Mutating a minibinder against an ABC transporter ATP-binding protein

The target is an ABC transporter ATP-binding protein: MLTIESLEVTYGSIRAVACVDITLGKGRVAALLGANGAGKSSTMKAVGGLLRPSGGRVVFDGADITGMPAHRVARRGLALVPEGRMVVGCLTVEENLDLSAYARGRRRKALADDVYDLFPRLAERRGQTAALMSGGEQQMLAIGRALMTAPSLLLLDEPSMGLSPALVDTVFGAISEIRSAGMTMLLVEQNAALAFPMADHACLIQRGAIVAEGTPDELERDPATIARHLGIDEEAAAEPEQEPAQDGRAERGATA

The minibinder starts from this sequence: MSEEKRKRLAELFREYMKAVKEGDNKRAIEILDEIISMLEEEPGTDQIIELLRIFKRALEELQ

Predicted starting complex, target first:
Amino acid sequence: MLTIESLEVTYGSIRAVACVDITLGKGRVAALLGANGAGKSSTMKAVGGLLRPSGGRVVFDGADITGMPAHRVARRGLALVPEGRMVVGCLTVEENLDLSAYARGRRRKALADDVYDLFPRLAERRGQTAALMSGGEQQMLAIGRALMTAPSLLLLDEPSMGLSPALVDTVFGAISEIRSAGMTMLLVEQNAALAFPMADHACLIQRGAIVAEGTPDELERDPATIARHLGIDEEAAAEPEQEPAQDGRAERGATA
Amino acid sequence: MSEEKRKRLAELFREYMKAVKEGDNKRAIEILDEIISMLEEEPGTDQIIELLRIFKRALEELQ
């Protein structure tokens, strides 16, 4: 379904993605895990057509889409839900869903009905102004609006960002329903605990390159590798021995 | 954003969706340009503007 080969993304002199290789089969879910600045969003934007990669190749559904602009990528059935809750606050739920669909008449209604079946909270609030909804409901609306394009591949860029734990559970419940319907997905997150239950395969990205990958079970057998690549970087580990006055107190320090 | 500007934006979005539904792509593009211009005056609108520019390019290809 999706193959990313040696992807490179630069912004002037900054190489945000140095080399990324990801393969995602139809009906499968892949996770891309990394800390802020590791290259996750740049990878997603390059695949989704929001920026042109400086190198590598992106193949979607058998076609080379490398450097294809976002409106054409979307027309081929790839939908990107960017980070944040990208909704038009002054419009209702129903009106937000209608913004993404160029389908008319019966097809548009059928897509909207499918979204409402997946997200009963949106159906209950279809006439409500989006600005008045909770952040989790707004995130579900952003996902629902992407589904109005009838995608065969859904890219989710940090859907948990900025949400309380209860709202994260709600959003990931909705993502789980989409997964159960057989949607092919690439899920970007920082928190492995959120991504691993959803994923068939996971890739850890650091400094713009894949540094570890495998099934969630394989990766969970080596939690030190996960910790090393998701935010506990080698520079912190090599910090001069400011011997915290005792890391013999590590066994008693709550996180110090 | 003032309540008056928010109401005007909502009206423009609804006119845009009506123009798209009617197949009047030239009108839809004109309305998107006005919406984008109004949003550029407000902080925190970059992502929505990016989305609207994607819609505009899609409509331009249909003409």
């Amino acid at each position: 379904m999706l193959t990313i080969e040696s992807l490179e993304v630069t912004y002037g002199s900054i190489r945000a993605v140095a080399c990324v290789d990801i393969t995602l089969g139809k009906g499968r879910v892949a996770a891309l895990l990394g800390a802020n600045g590791a290259g996750k969003s740049s990878t997603m934007k390059a695949v989704g057509g929001l920026l042109r990669p400086s190198g590598g190749r992106v193949v979607f559904d058998g076609a080379d889409i490398t450097g294809m602009p976002a409106h054409r990528v979307a027309r081929r059935g790839l939908a990107l839900v960017p980070e944040g809750r990208m909704v038009v606050g002054c419009l209702t739920v129903e009106e937000n869903l209608d913004l993404s669909a160029y389908a008319r008449g019966r097809r548009r209604k059928a897509l909207a009905d499918d979204v409402y079946d997946l997200f009963p909270r949106l159906a209950e609030r279809r006439g409500q102004t989006a600005a008045l909804m909770s952040g989790g409901e707004q995130q579900m609306l952003a996902i629902g609006r992407a589904l109005m394009t009838a995608p065969s591949l859904l890219l989710l860029d940090e859907p948990s960002m900025g949400l309380s734990p209860a709202l994260v559970d709600t959003v990931f419940g909705a993502i789980s329903e989409i997964r159960s319907a057989g949607m092919t997905m690439l899920l970007v997150e920082q928190n492995a605990a959120l991504a691993f239950p959803m994923a068939d395969h996971a890739c850890l990205i650091q400094r713009g390159a894949i540094v570890a990958e495998g099934t969630p079970d394989e990766l969970e057998r080596d939690p030190a590798t996960i910790a090393r690549h998701l935010g506990i970087d080698e520079e912190a580990a090599a910090e001069p021995e400011q011997e915290p006055a005792q890391d013999g107190r590590a066994e008693r320090g709550a996180t110090a | 954003m003032s309540e008056e500007k928010r109401k005007r934006l909502a009206e423009l979005f609804r006119e845009y969706m009506k123009a798209v539904k009617e197949g009047d792509n030239k009108r839809a593009i004109e309305i998107l340009d006005e919406i984008i211009s109004m949003l550029e005056e407000e902080p925190g609108t970059d992502q929505i503007i990016e989305l609207l520019r994607i819609f505009k390019r899609a409509l331009e290809e249909l003409q």

Every structure and change in binding described here is predicted, not measured.

The first round makes F13N in the binder's first helix, and predicted affinity falls. The phenylalanine lies against the target's V88, C90, L91 and L99, while asparagine leaves that hydrophobic patch to contact target E95 and hydrogen bond to its backbone. Binder R14 also loses its salt bridge to E95. A small polar group seems a poor trade for a ring covering the patch, and F13 stays.

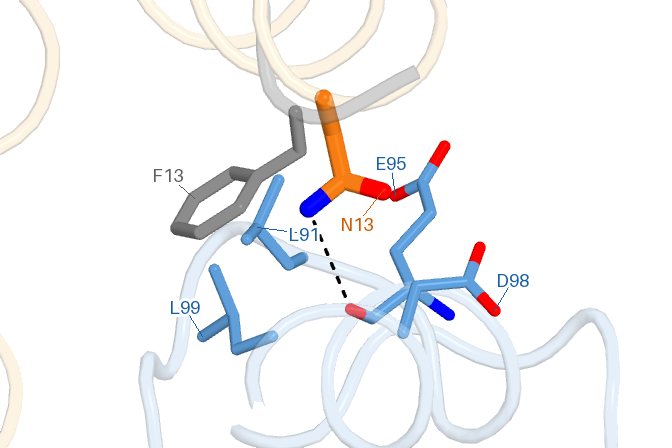
F13N near target L91, E95, D98 and L99, with the old binder overlaid on the new pose, the old side chain gray, the new one orange and target residues blue. In every panel, a dashed line is a polar contact in that particular model; some don't hold up in repeat predictions, and the text doesn't count them.

With I48L, in the third helix, predicted affinity is about unchanged. Isoleucine touches M86, V87 and V88 in a target loop, whereas leucine reaches only V88, suggesting some tolerance here. The starting design is kept.

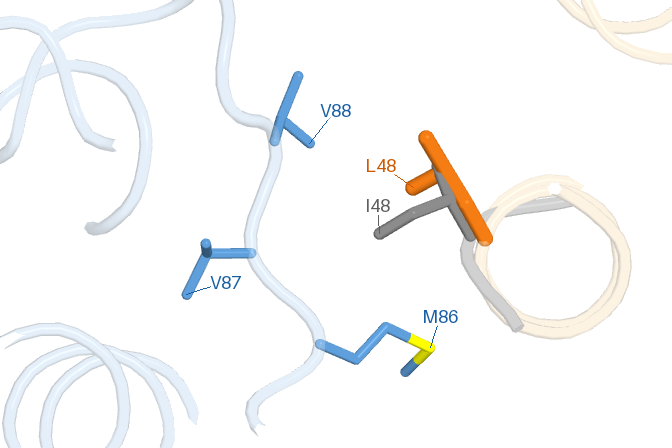
I48L beside target M86, V87 and V88.

Next comes R14W in the first helix, and predicted affinity falls sharply. Arginine pairs with the target's negatively charged E95. Tryptophan cannot form that salt bridge and finds no lasting contact of its own, while binder A10 loses touch with target C90. The missing charge pair is a likely cause, and the mutation is dropped.

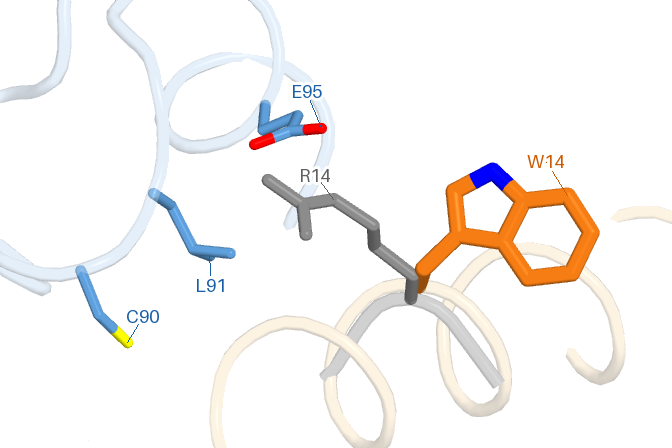
R14W with target C90, L91 and E95.

R57N, in the third helix, makes predicted affinity rise and gives the best design so far. Both side chains rest against target H71, and the only new contact is binder E61 settling against target R72, already its salt bridge partner. Removing a positive charge near that arginine may help, though the contacts explain little.

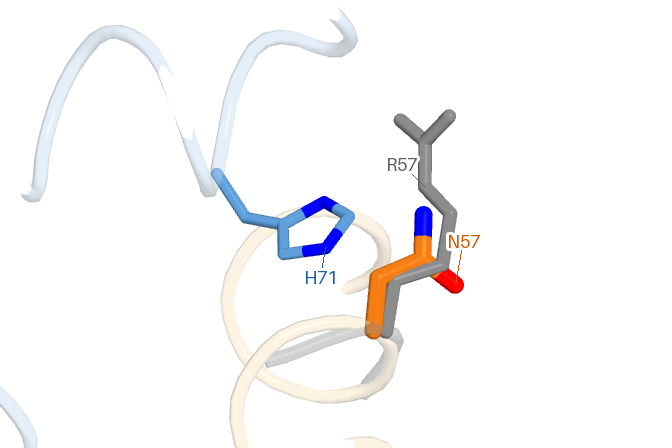
R57N next to target H71.

Round five combines A10E and R14K in the first helix with E61R in the third. Predicted affinity falls steeply, and the binder cannot be placed reliably enough to read its new contacts. Previously these positions met target C90, E95, and the H71 and R72 pair, respectively. E61R could turn attraction to R72 into repulsion, but its share of the loss is unknown. None of the three is kept.

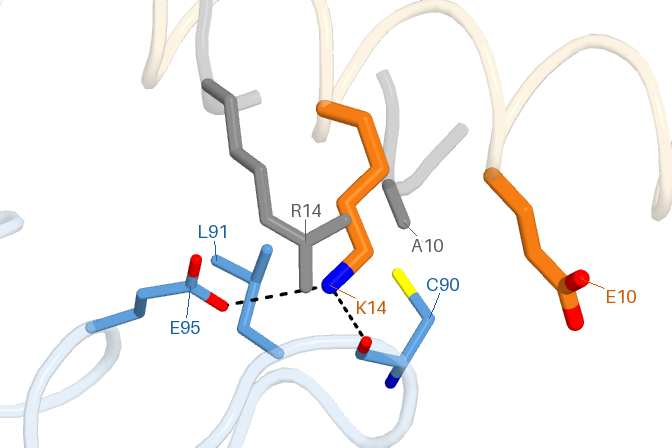
R14K and A10E with target C90, L91 and E95.

When A10L is joined by L51I and I54P in the third helix, predicted affinity falls a long way. Binder L10 still meets target C90, and I51 keeps target M86 while adding V87 and R145. Binder I54 had rested on target L50, A70 and H71, but proline only grazes A70, H71 and Y102. Since proline also lacks the backbone hydrogen that helps hold a helix together, it is a plausible culprit. The set is discarded.

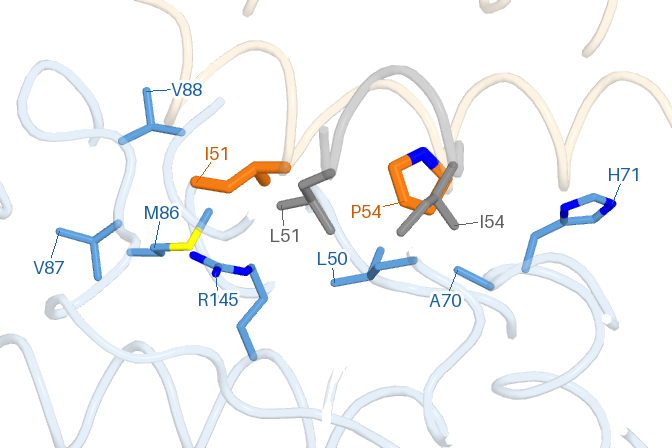
L51I and I54P among target L50, A70, H71, M86, V87 and R145.

The next round pairs R6L, early in the first helix, with L51E and E61D, and predicted affinity rises. Binder E51 keeps the leucine's contact with target M86 and adds a salt bridge to R145. The shorter D61 retains the hydrogen bond to target H71 and the salt bridge to R72, while L6 only brushes target C90, where arginine sat more closely. Binder Y16 and N25 gain hydrogen bonds to the target's L99 backbone and R104, respectively. The new charge pair is an appealing explanation, though it is not tested alone. All three mutations enter the best design so far.

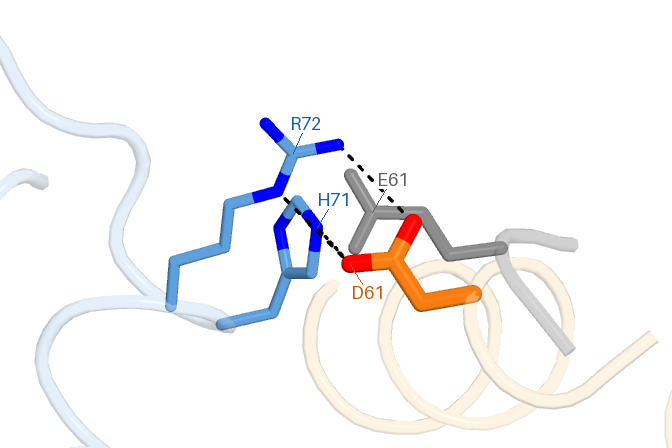
E61D with target H71 and R72.

Q47D, F55W and L59V arrive together in the third helix, and predicted affinity falls. Aspartate still touches target M86 but loses the glutamine's hydrogen bond to the backbone of target E83. Binder F55 had spanned target L99 through Y102, whereas tryptophan meets only L99, and valine gives up the leucine's contact with target A101. Any of these losses could matter, and all three mutations are left behind.

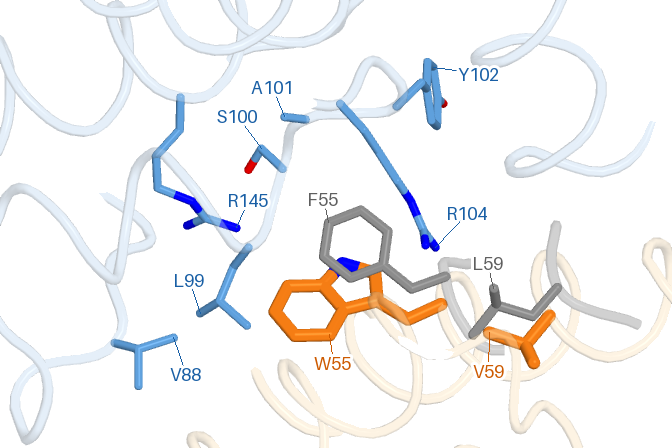
F55W and L59V near target L99, S100, A101 and Y102.

With F13W and V20I in the first helix and L62R at the end of the third, predicted affinity falls sharply. Tryptophan touches the same target residues as phenylalanine, V88, L91 and L99, and position 20 stays at the fringe. However, binder R14 loses its salt bridge to target E95, and R62 puts a positive charge beside target R104, which leucine only skimmed. Either change could contribute, and the design is set aside.

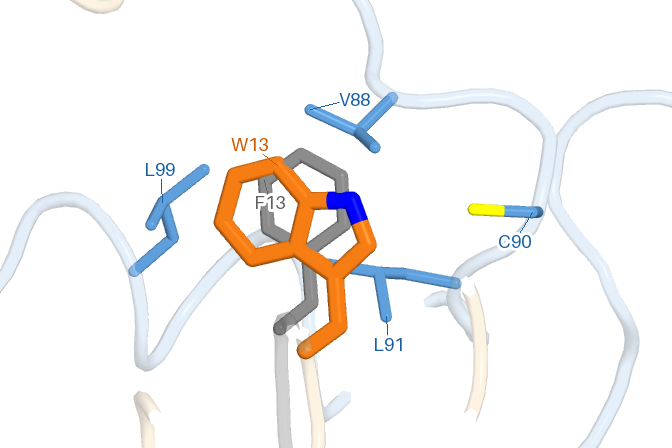
F13W against target V88, C90, L91 and L99.

Round ten tries E50M in the third helix, and predicted affinity holds roughly level. Glutamate and methionine both lean on the target's L50, so this contact apparently does not depend on charge. The binder keeps E50.

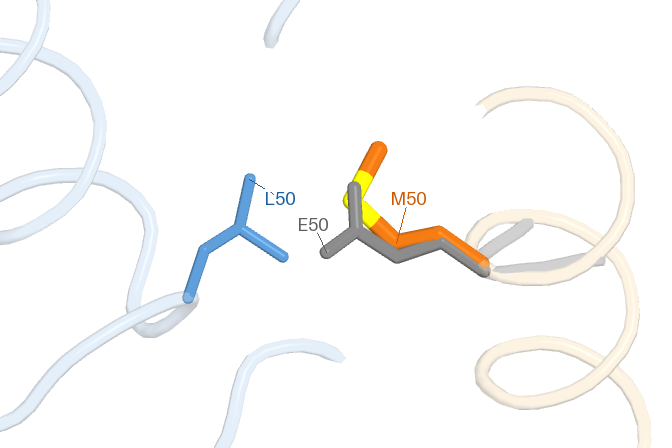
The binder's E50M beside the target's L50.

F13Y and I48H come next, and predicted affinity rises. Tyrosine keeps the ring's contacts with target V88, L91 and L99 and adds C90. Histidine trades the isoleucine's contact with target V88 for one with M86 and a hydrogen bond to the V87 backbone. Loops often leave backbone groups available to a polar partner, which may be why it suits this spot. The hydrogen bonds from binder Y16 and N25 disappear, so they seem dispensable. Either mutation or both may be responsible, and both join the best design so far.

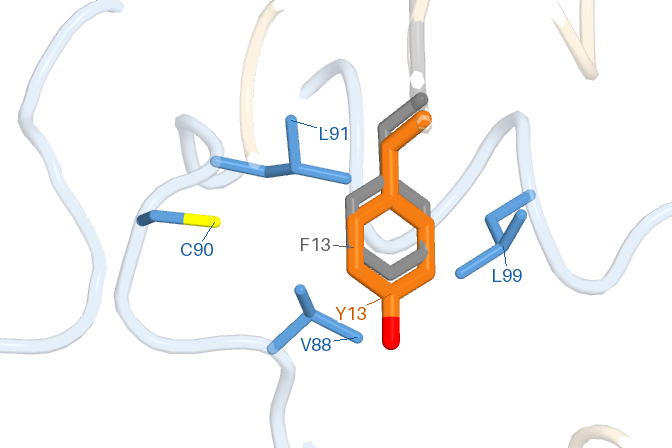
F13Y against target V88, C90, L91 and L99.

On its own, A10M makes predicted affinity fall. Methionine touches target C90 as alanine did, but binder Y13 loses C90, R14 loses target L91, and H48 loses its bond to the target's V87 backbone. The larger side chain probably crowds its neighbors, and the return of the binder's Y16 and N25 hydrogen bonds does not compensate. Alanine stays.

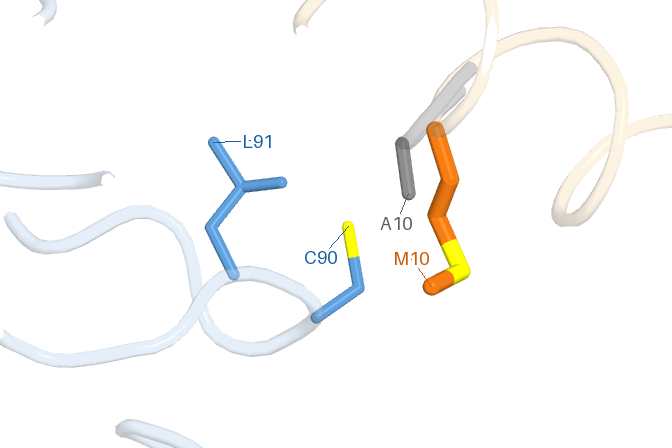
A10M with target C90 and L91.

The following round makes F55L and N57V, and the fall in predicted affinity is large. Valine meets target H71 just as asparagine did, but leucine fails to hold the phenylalanine's contact with target L99, and binder M17 slips off target E95. That points toward the missing ring, although a cost from N57V cannot be excluded. Neither is retained.

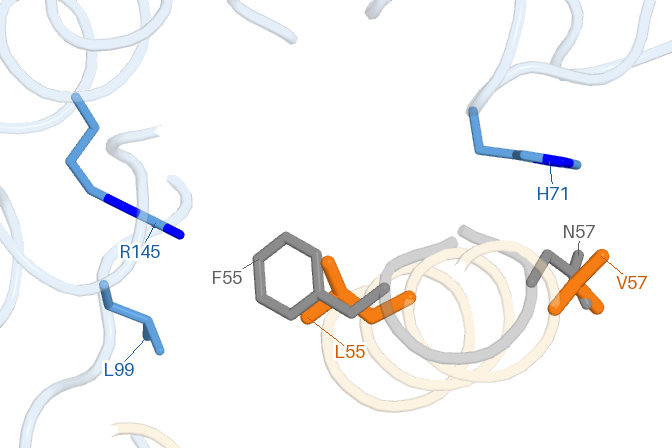
N57V and F55L with target H71, L99 and R145.

With E51M and F55R, predicted affinity falls. Methionine preserves the contact with target M86 but cannot form the salt bridge to R145. Arginine stays against target L99, as phenylalanine did, and adds a hydrogen bond to its backbone, while binder M17 loses target D98. The new bond apparently does not repay the combined loss of an acid and a ring, so E51 and F55 remain.

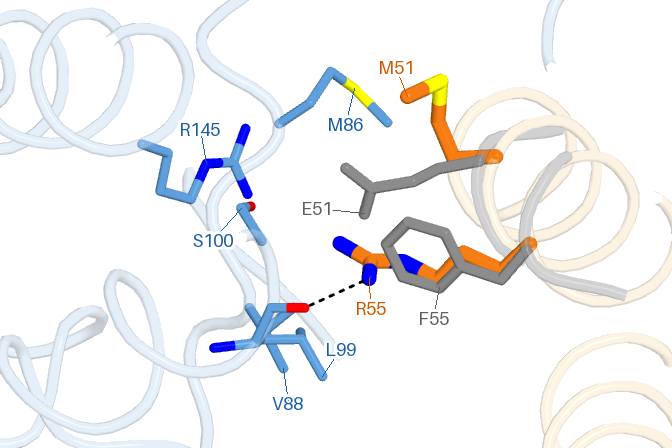
F55R and E51M near target M86, L99 and R145.

Round fifteen brings Q47E, E51L and I54V, and predicted affinity falls heavily. Positions 47 and 51 still touch target M86, but the first loses its hydrogen bond to the E83 backbone and the second its salt bridge to R145. The smaller valine keeps target A70 and H71 without reaching L50. These losses may add up along the third helix, and the set is dropped.

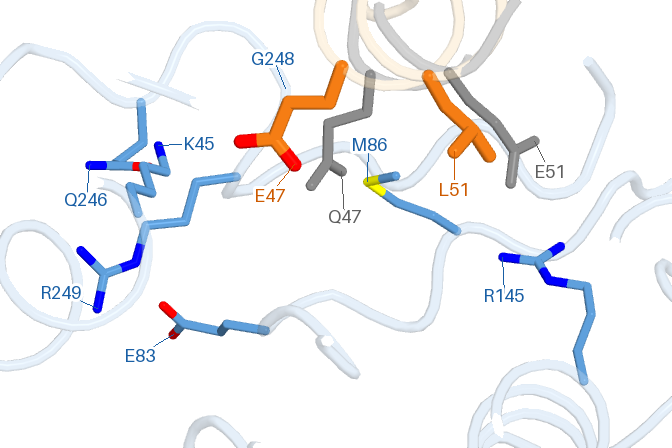
Q47E and E51L with target E83, M86 and R145.

After A10I and M17K in the first helix and A58H in the third, predicted affinity falls. Isoleucine still meets target C90. Lysine forms a salt bridge with target D98 but gives up the methionine's contacts with E95 and L99. Histidine leaves target H71 for R75, A101 and Y102, hydrogen bonding to R75. The binder shifts, with Y13 coming off target C90 and R14 no longer lying against target L91 and E95. The new polar pairs seem not to offset that disturbed fit, and none of the mutations is kept.

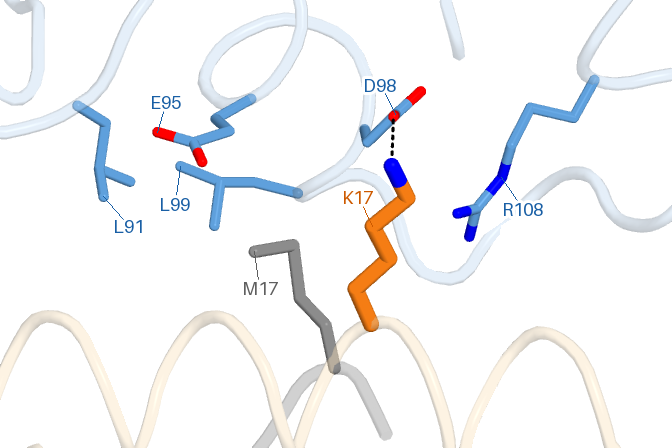
M17K among target L91, E95, D98, L99 and R108.

The best design overall comes from round eleven. It carries R6L, F13Y, I48H, L51E, R57N and E61D, with a confidently modelled interface and predicted affinity far above the start: MSEEKLKRLAELYREYMKAVKEGDNKRAIEILDEIISMLEEEPGTDQHIEELRIFKNALEDLQ

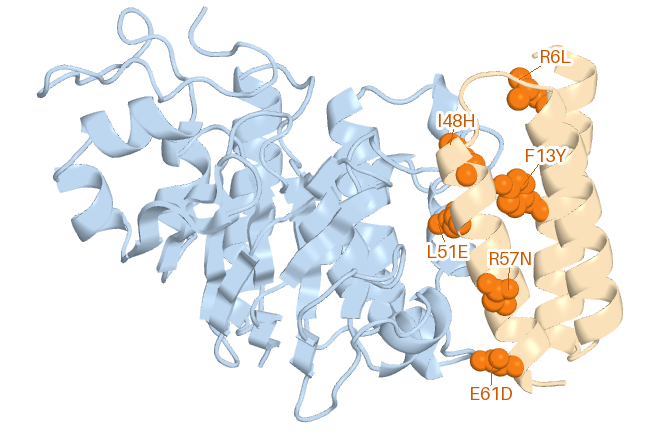
The final complex, with the target pale blue, the binder pale orange and side chains that differ from the start as orange spheres.

On the binder's first helix, the predictions favor tyrosine or phenylalanine at 13 over the target's V88, C90, L91 and L99, and arginine at 14 to pair with target E95. They favor keeping position 10 small, since every design with something larger than alanine there fares worse. Binder Y16 and M17 add cover over target L99.

On the third helix, the favored design uses Q47 and H48 to hydrogen bond to the target's backbone at E83 and V87, and acids at 51 and 61 to meet target R145 and R72. Isoleucine at 54 covers target L50, A70 and H71, phenylalanine at 55 rests on target L99, and neutral asparagine is preferred to arginine at 57. Most of these preferences come from grouped mutations and remain tentative. Positions 48 and 50 each tolerate a hydrophobic substitute.

The predictions argue against a small polar residue at 13 or a bulky uncharged one at 14. Less directly, they also discourage proline within the third helix, replacing F55, giving up the salt bridge at 51, and placing positive charges beside the target's R72 or R104.